Reading a minibinder interface on a bacterial GNAT acetyltransferase

The surface our binder covers on this bacterial GNAT family acetyltransferase joins the start of the target's chain, a nearby loop and the end of a helix. It offers exposed backbone, nonpolar side chains and several charges.

Target sequence: MFKLETPRLVLREMTEDDAPLMLAVLNDPDFLRNVGDRGVRNEEDARRYIIDGPIAAYKRQNFGMYKVELKDGKPIGLCGLVKRDGLDDVDIGFALLPDFRSQGYALEAAEAVMQFARDVVGLKRVVAIAQPANLPSVQLLEKLGMQQERKIQLPNDDEELLLMAWESDQA

Starting binder, 80 residues: MSRSFERRFAALMERVKALDDPFLREIAERFKELIERYGGESEEYRQFLTRFLKALMSDEPREELAEALEEFVEALRERQ

Structure prediction before any mutation:
Amino acid sequence: MFKLETPRLVLREMTEDDAPLMLAVLNDPDFLRNVGDRGVRNEEDARRYIIDGPIAAYKRQNFGMYKVELKDGKPIGLCGLVKRDGLDDVDIGFALLPDFRSQGYALEAAEAVMQFARDVVGLKRVVAIAQPANLPSVQLLEKLGMQQERKIQLPNDDEELLLMAWESDQA
Amino acid sequence: MSRSFERRFAALMERVKALDDPFLREIAERFKELIERYGGESEEYRQFLTRFLKALMSDEPREELAEALEEFVEALRERQ
């Protein structure tokens, strides 16, 4: 199976068996506050969410949202690439379970995803969106080499978000 | 784009060479032959090149690369 490896982590494509991880991430208080409520309430909902989102994306575009695991296989969160309505470009997203935050894992995973985006997928631009007040996320995105571009609103959402971007210097 | 594609394709062939596996080399050479013979849009090449690179990054590179080749061949048939 496809994987991205880092010194401490393995990123893998999700399967339906990852429904407990997806359910835990989507209902984490910080995710609800910073990203929003996806309406996923139980494992059956989570399986459908995985099938319709990540699994469909892997088939359609050869990339998507990945589960993040420690080397022993313990799942700790999500990190990956998303093509969403309302944005012209692929965006990077990440969300770790509470016990695994502030240990450099999110940056480590996101750096691997950015390298994959550039070198394997061949993307020349990757964006990210964040609440302007979410300083930890903005700072992490700046460490990835992204710069703040402008404020935006997604479709059917009146919340103002910060668009950040990385662009390749190569033609 | 053509230069970016060519660099990524060369990187694919170097990775295959470094693995020193005759089966992987045979599959990659077949992929090269199909690209050269049938050609395609640069986006189509990008998609299949991504698939090949992902296969070499998998736990089972022999099986994954063979599956990627089969999918590429099938895609070429559907264009006829």

The binder meets this surface mainly through helix 1, helix 3 and the loop after helix 3. Every structure and every effect on binding here is computed, not measured. Each round makes swaps in the incumbent, the best design so far. Swapped residues always belong to the binder, and the residues they touch belong to the target.

1. We begin with D to V at position 59. This loop aspartate makes a backbone hydrogen bond with M1 and a salt bridge with K3. The variant is predicted to underperform the incumbent, and no reliable pose emerges. Valine cannot pair with lysine's charge, which probably explains the loss.

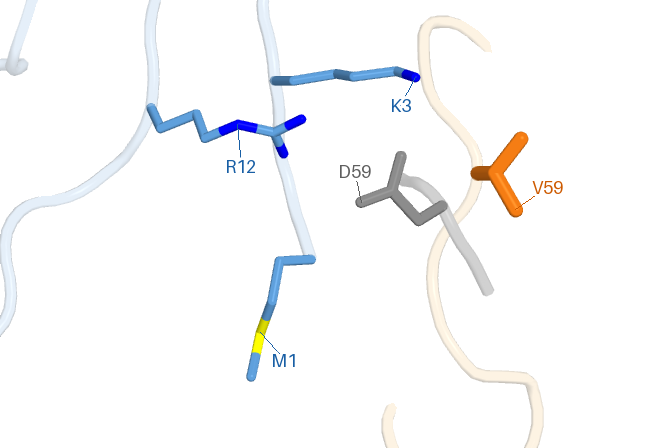
D to V at position 59, laid onto the earlier pose near target M1, K3 and R12, with the old side chain gray, the new one orange and target residues blue. The close-ups each come from a single predicted structure, whose polar contacts are dashed; a bond that most other predictions lack is treated as absent in the text.

2. Next come T to D at position 50 and L to Y at position 53, in helix 3. T50 hydrogen-bonds to the V120 backbone and rests against V120 and V121; L53 also leans on V120. Of the two designs, the better predicted binder by far is the incumbent. The variant's placement is uncertain. A charge and a bulky ring may both suit these valines poorly, but we cannot separate their effects.

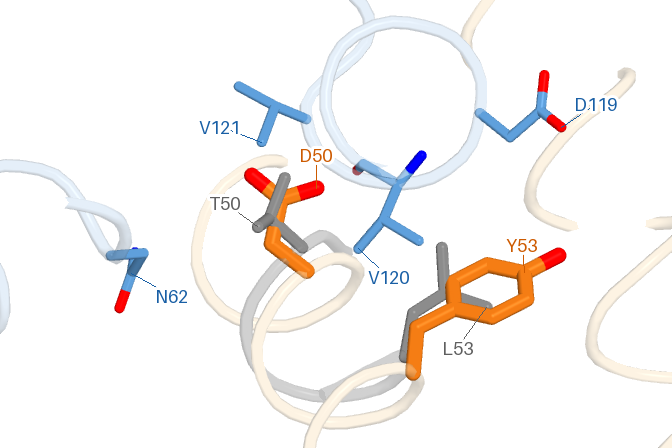
T to D at position 50 and L to Y at position 53, laid onto the earlier pose near target V120 and V121.

3. This round pairs Q to S at position 47 with D to Y at position 59. Q47 hydrogen-bonds with N62, while D59 holds M1 and K3. The modelled interface is likely worse than the incumbent's, and the binder finds no settled position. Serine may be too short to reach N62, and tyrosine lacks the charge for K3; either could be responsible.

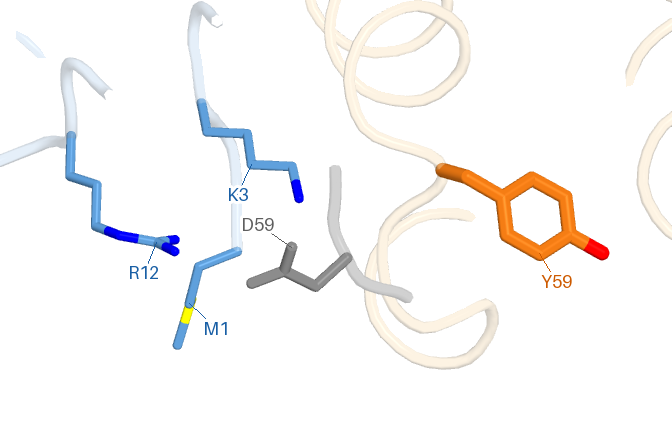
D to Y at position 59, laid onto the earlier pose near target M1, K3 and R12.

4. Consider S to K at position 4, where the helix 1 serine only grazes K124. The variant is expected to fall short of the incumbent. Without a dependable pose we can only infer why: a long, positive side chain may sit badly beside the target's lysine.

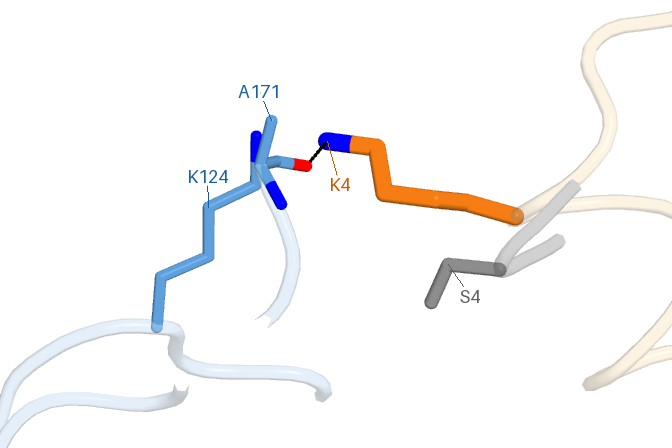
S to K at position 4, with target K124 and A171.

5. Now take K to L at position 54 with D to W at position 59. K54 lies against F2 and F116, forms a salt bridge with E13 and hydrogen-bonds to the N62 backbone; D59 pairs with K3. The prediction strongly prefers the incumbent and cannot place the variant with confidence. Both swaps remove a salt-bridging charge, a plausible joint cause.

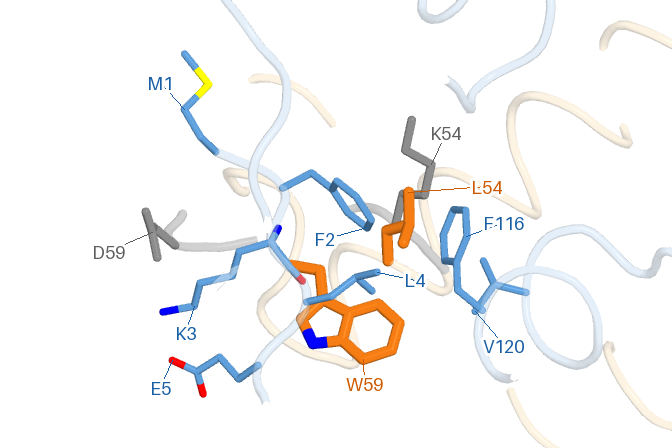
K to L at position 54 and D to W at position 59, laid onto the earlier pose near target M1, F2, K3 and F116.

6. The swap is R to Q at position 46, a helix 3 residue with no stable target contact. Modelled binding is likely better than the incumbent's, so Q46 is carried forward. Glutamine makes no lasting contact either, leaving the gain unexplained by the contacts.

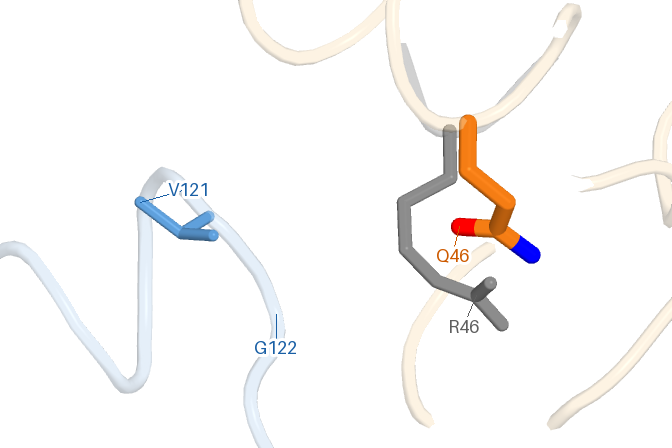
R to Q at position 46, with target V121 and G122.

7. We combine S to N at position 4 with S to G at position 58. S4 brushes G122 and K124, and S58 rests on M1. The variant is predicted to outperform the incumbent and replaces it. N4 lightly touches R118 and G122, and G58 skims M1 and F2. Elsewhere, binder M57 gains packing against target F116, while binder Q47 loses its backbone hydrogen bond to target N62. Glycine may let the loop settle differently, though neither swap earns the credit alone.

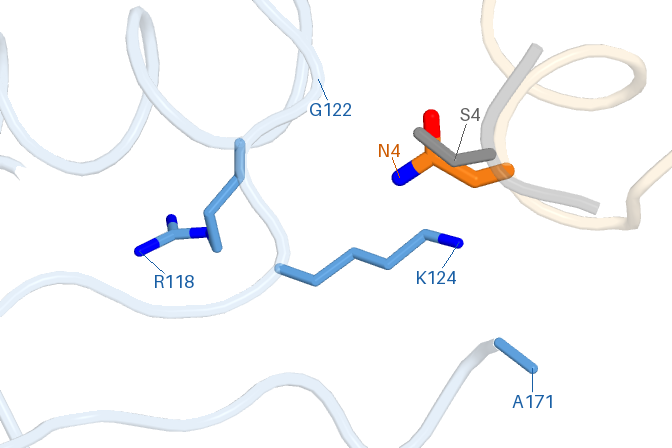
S to N at position 4, with target R118, G122 and K124.

8. Here we make T to V at position 50 and L to M at position 53. Both old residues contact V120, and T50 also hydrogen-bonds to its backbone. Of the two designs, the better predicted binder is the variant, which becomes the incumbent. V50 and M53 both press on V120, without that hydrogen bond. Binder R8 gains contact with target V121, and binder Q47 gains a hydrogen bond to target N62. Unlike the pair in round 2, these side chains are nonpolar and moderate in size, which probably suits the valine surface.

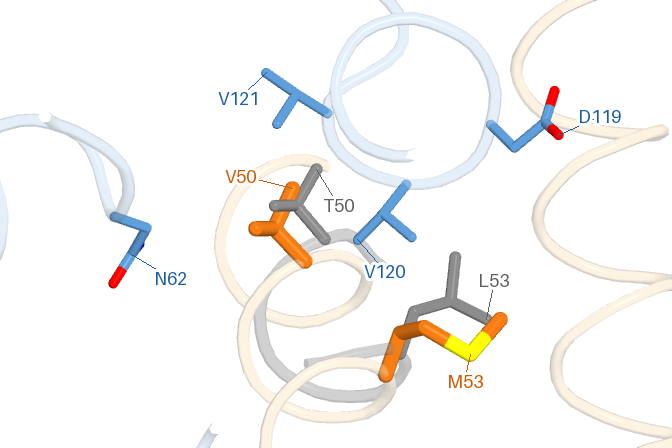
T to V at position 50 and L to M at position 53, with target V120 and V121.

9. Next are N to R at position 4 and K to L at position 54. In this incumbent, N4 hydrogen-bonds to the G122 backbone and lies against K124, while K54 still links F2, E13, N62 and F116. The modelled interface is likely much worse, with no trustworthy pose. Arginine puts positive charge near K124, and leucine cannot make lysine's polar contacts. Both echo earlier losses, but L54 is never tested alone.

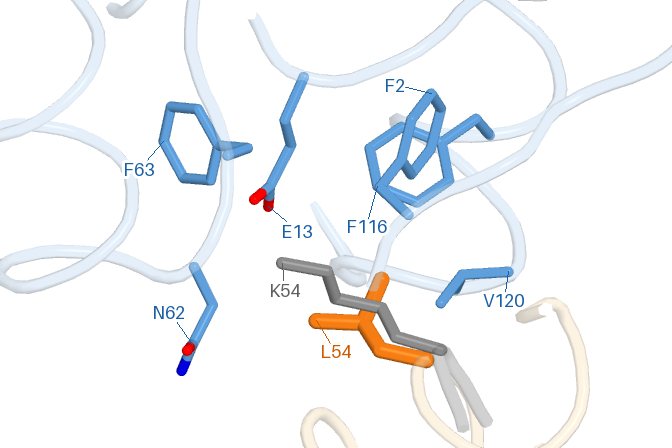
K to L at position 54, with target F2, E13, N62 and F116.

10. Take G to Q at position 58, where glycine just skims M1 and F2. The variant is predicted to trail the incumbent by a wide margin. Q58 packs against both residues, but binder D59 loses its backbone hydrogen bond with target M1. The larger side chain seems to gain contact at the expense of backbone pairing.

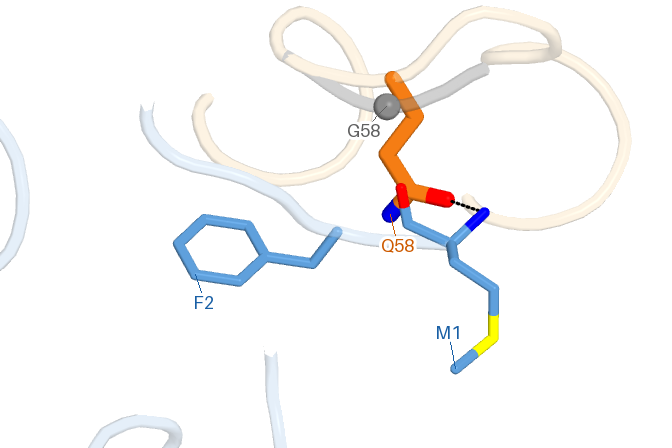
G to Q at position 58, with target M1 and F2.

11. This round joins N to F at position 4 with R to W at position 8. N4 bonds to the G122 backbone; R8 runs along D119 through G122 and hydrogen-bonds to the V120 backbone. The incumbent is much the better predicted binder, and the variant's pose is unresolved. Arginine suits the exposed carbonyls at a helix end, whereas two rigid rings may crowd this spot.

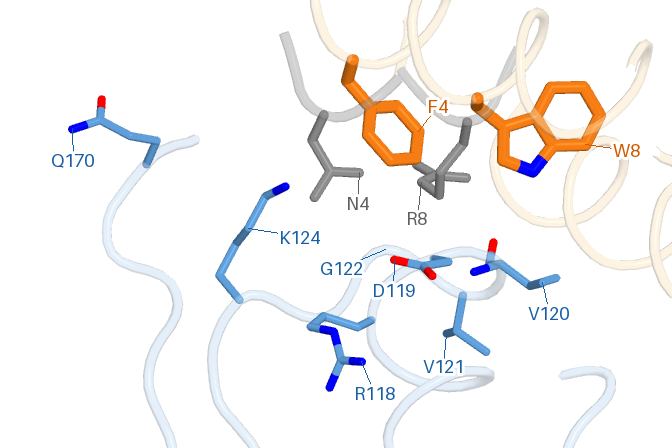
N to F at position 4 and R to W at position 8, with target D119 through G122 and K124.

12. We try R to E at position 8 and E to S at position 64. R8 grips the same helix end, while E64, in helix 4, hardly reaches M1. Computed binding is likely far worse than the incumbent's, and no clear pose forms. Position 8 is the stronger suspect, since glutamate cannot donate a side-chain hydrogen bond and brings negative charge near D119.

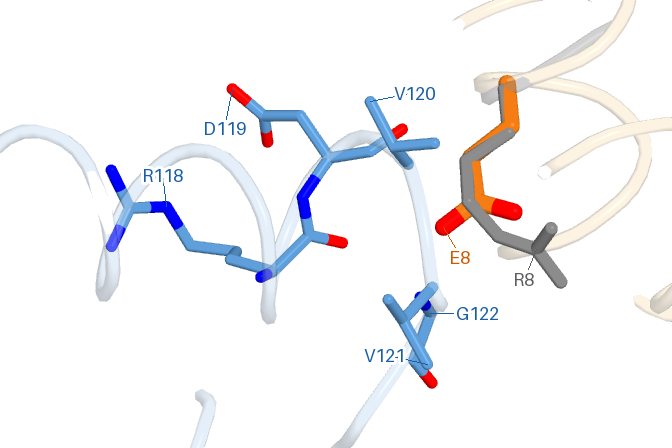
R to E at position 8, laid onto the earlier pose near target D119 through G122.

13. The same positions now receive R to K at position 8 and E to D at position 64, preserving the charges beside V120 and M1. The variant is predicted to underperform the incumbent severely, again without a reliable placement. Charge alone appears insufficient: arginine's flat, hydrogen-bonding tip may matter, although position 64 changes too.

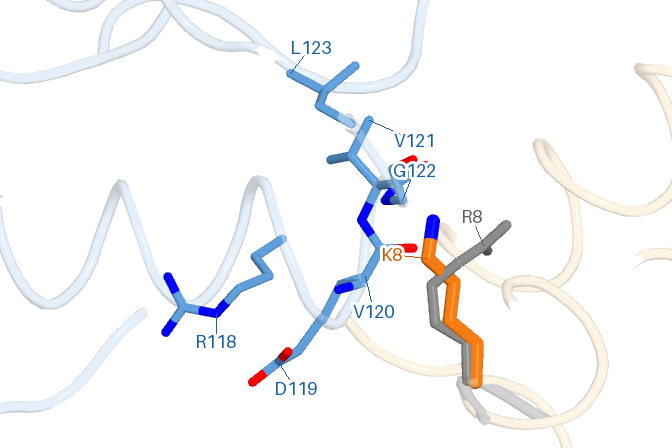
R to K at position 8, laid onto the earlier pose near target D119 through G122.

14. Consider N to W at position 4, replacing the asparagine that contacts G122 and K124. The better predicted binder is the incumbent, by a large margin. W4 retains those contacts, including the hydrogen bond, and adds Q170. However, binder R8 stops packing against target V120 and V121, gaining a hydrogen bond to the V121 backbone. The bulky ring probably disturbs its neighbor's fit.

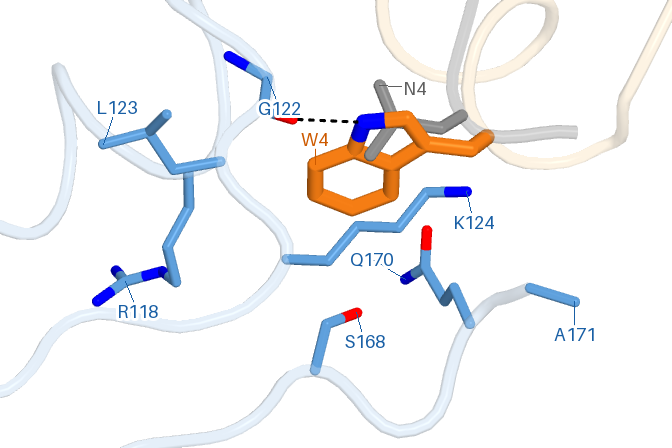
N to W at position 4, with target G122, K124 and Q170.

15. We pair N to Y at position 4 with M to W at position 57. N4 sits against G122 and K124, and M57 against F2 and F116. The modelled interface is likely far worse than the incumbent's, and the pose is uncertain. Tyrosine may crowd position 4 as tryptophan seems to, so we cannot judge W57 separately.

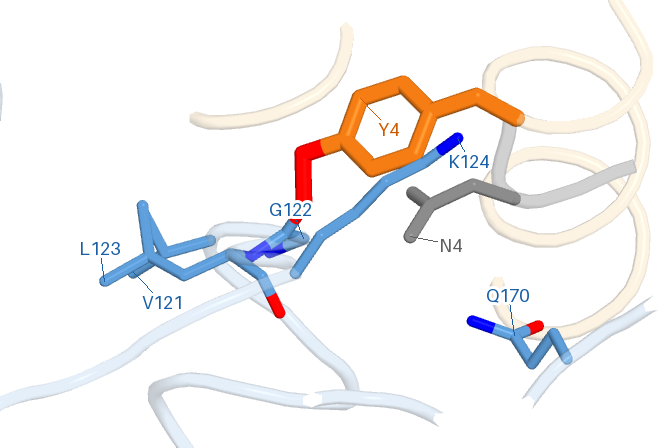
N to Y at position 4, with target G122, K124 and Q170.

The best design overall comes from round 8 and carries N4, Q46, V50, M53 and G58. It is predicted to bind far better than the start, with a confidently modelled interface.

Final binder: MSRNFERRFAALMERVKALDDPFLREIAERFKELIERYGGESEEYQQFLVRFMKALMGDEPREELAEALEEFVEALRERQ

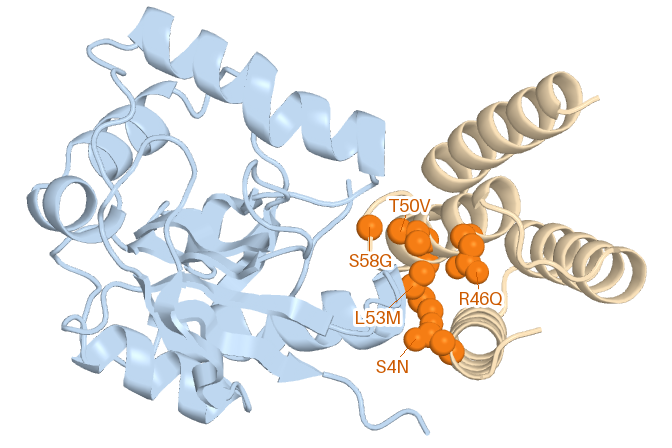
The final complex, with the target pale blue, the binder pale orange and side chains that differ from the start as orange spheres.

What does this target want? At its helix end, the predictions favor a compact polar N4 against target G122 and R8 against the target V120 backbone. Binder R7, never varied, adds a salt bridge to target D119. Along helix 3, they favor nonpolar V50 and M53 on target V120, and retain M57 on target F2 and F116, with Q47 and R51 at target N62. They favor keeping the charges of binder K54 and D59, which meet target E13 and K3, and a minimal side chain at position 58. Q46 helps for reasons the contacts do not reveal.

The predictions discourage large or positive residues at position 4, glutamine at 58 and uncharged replacements at 59. They also disfavor replacing R8 or K54, or putting D50 with Y53, though that evidence comes only from paired swaps.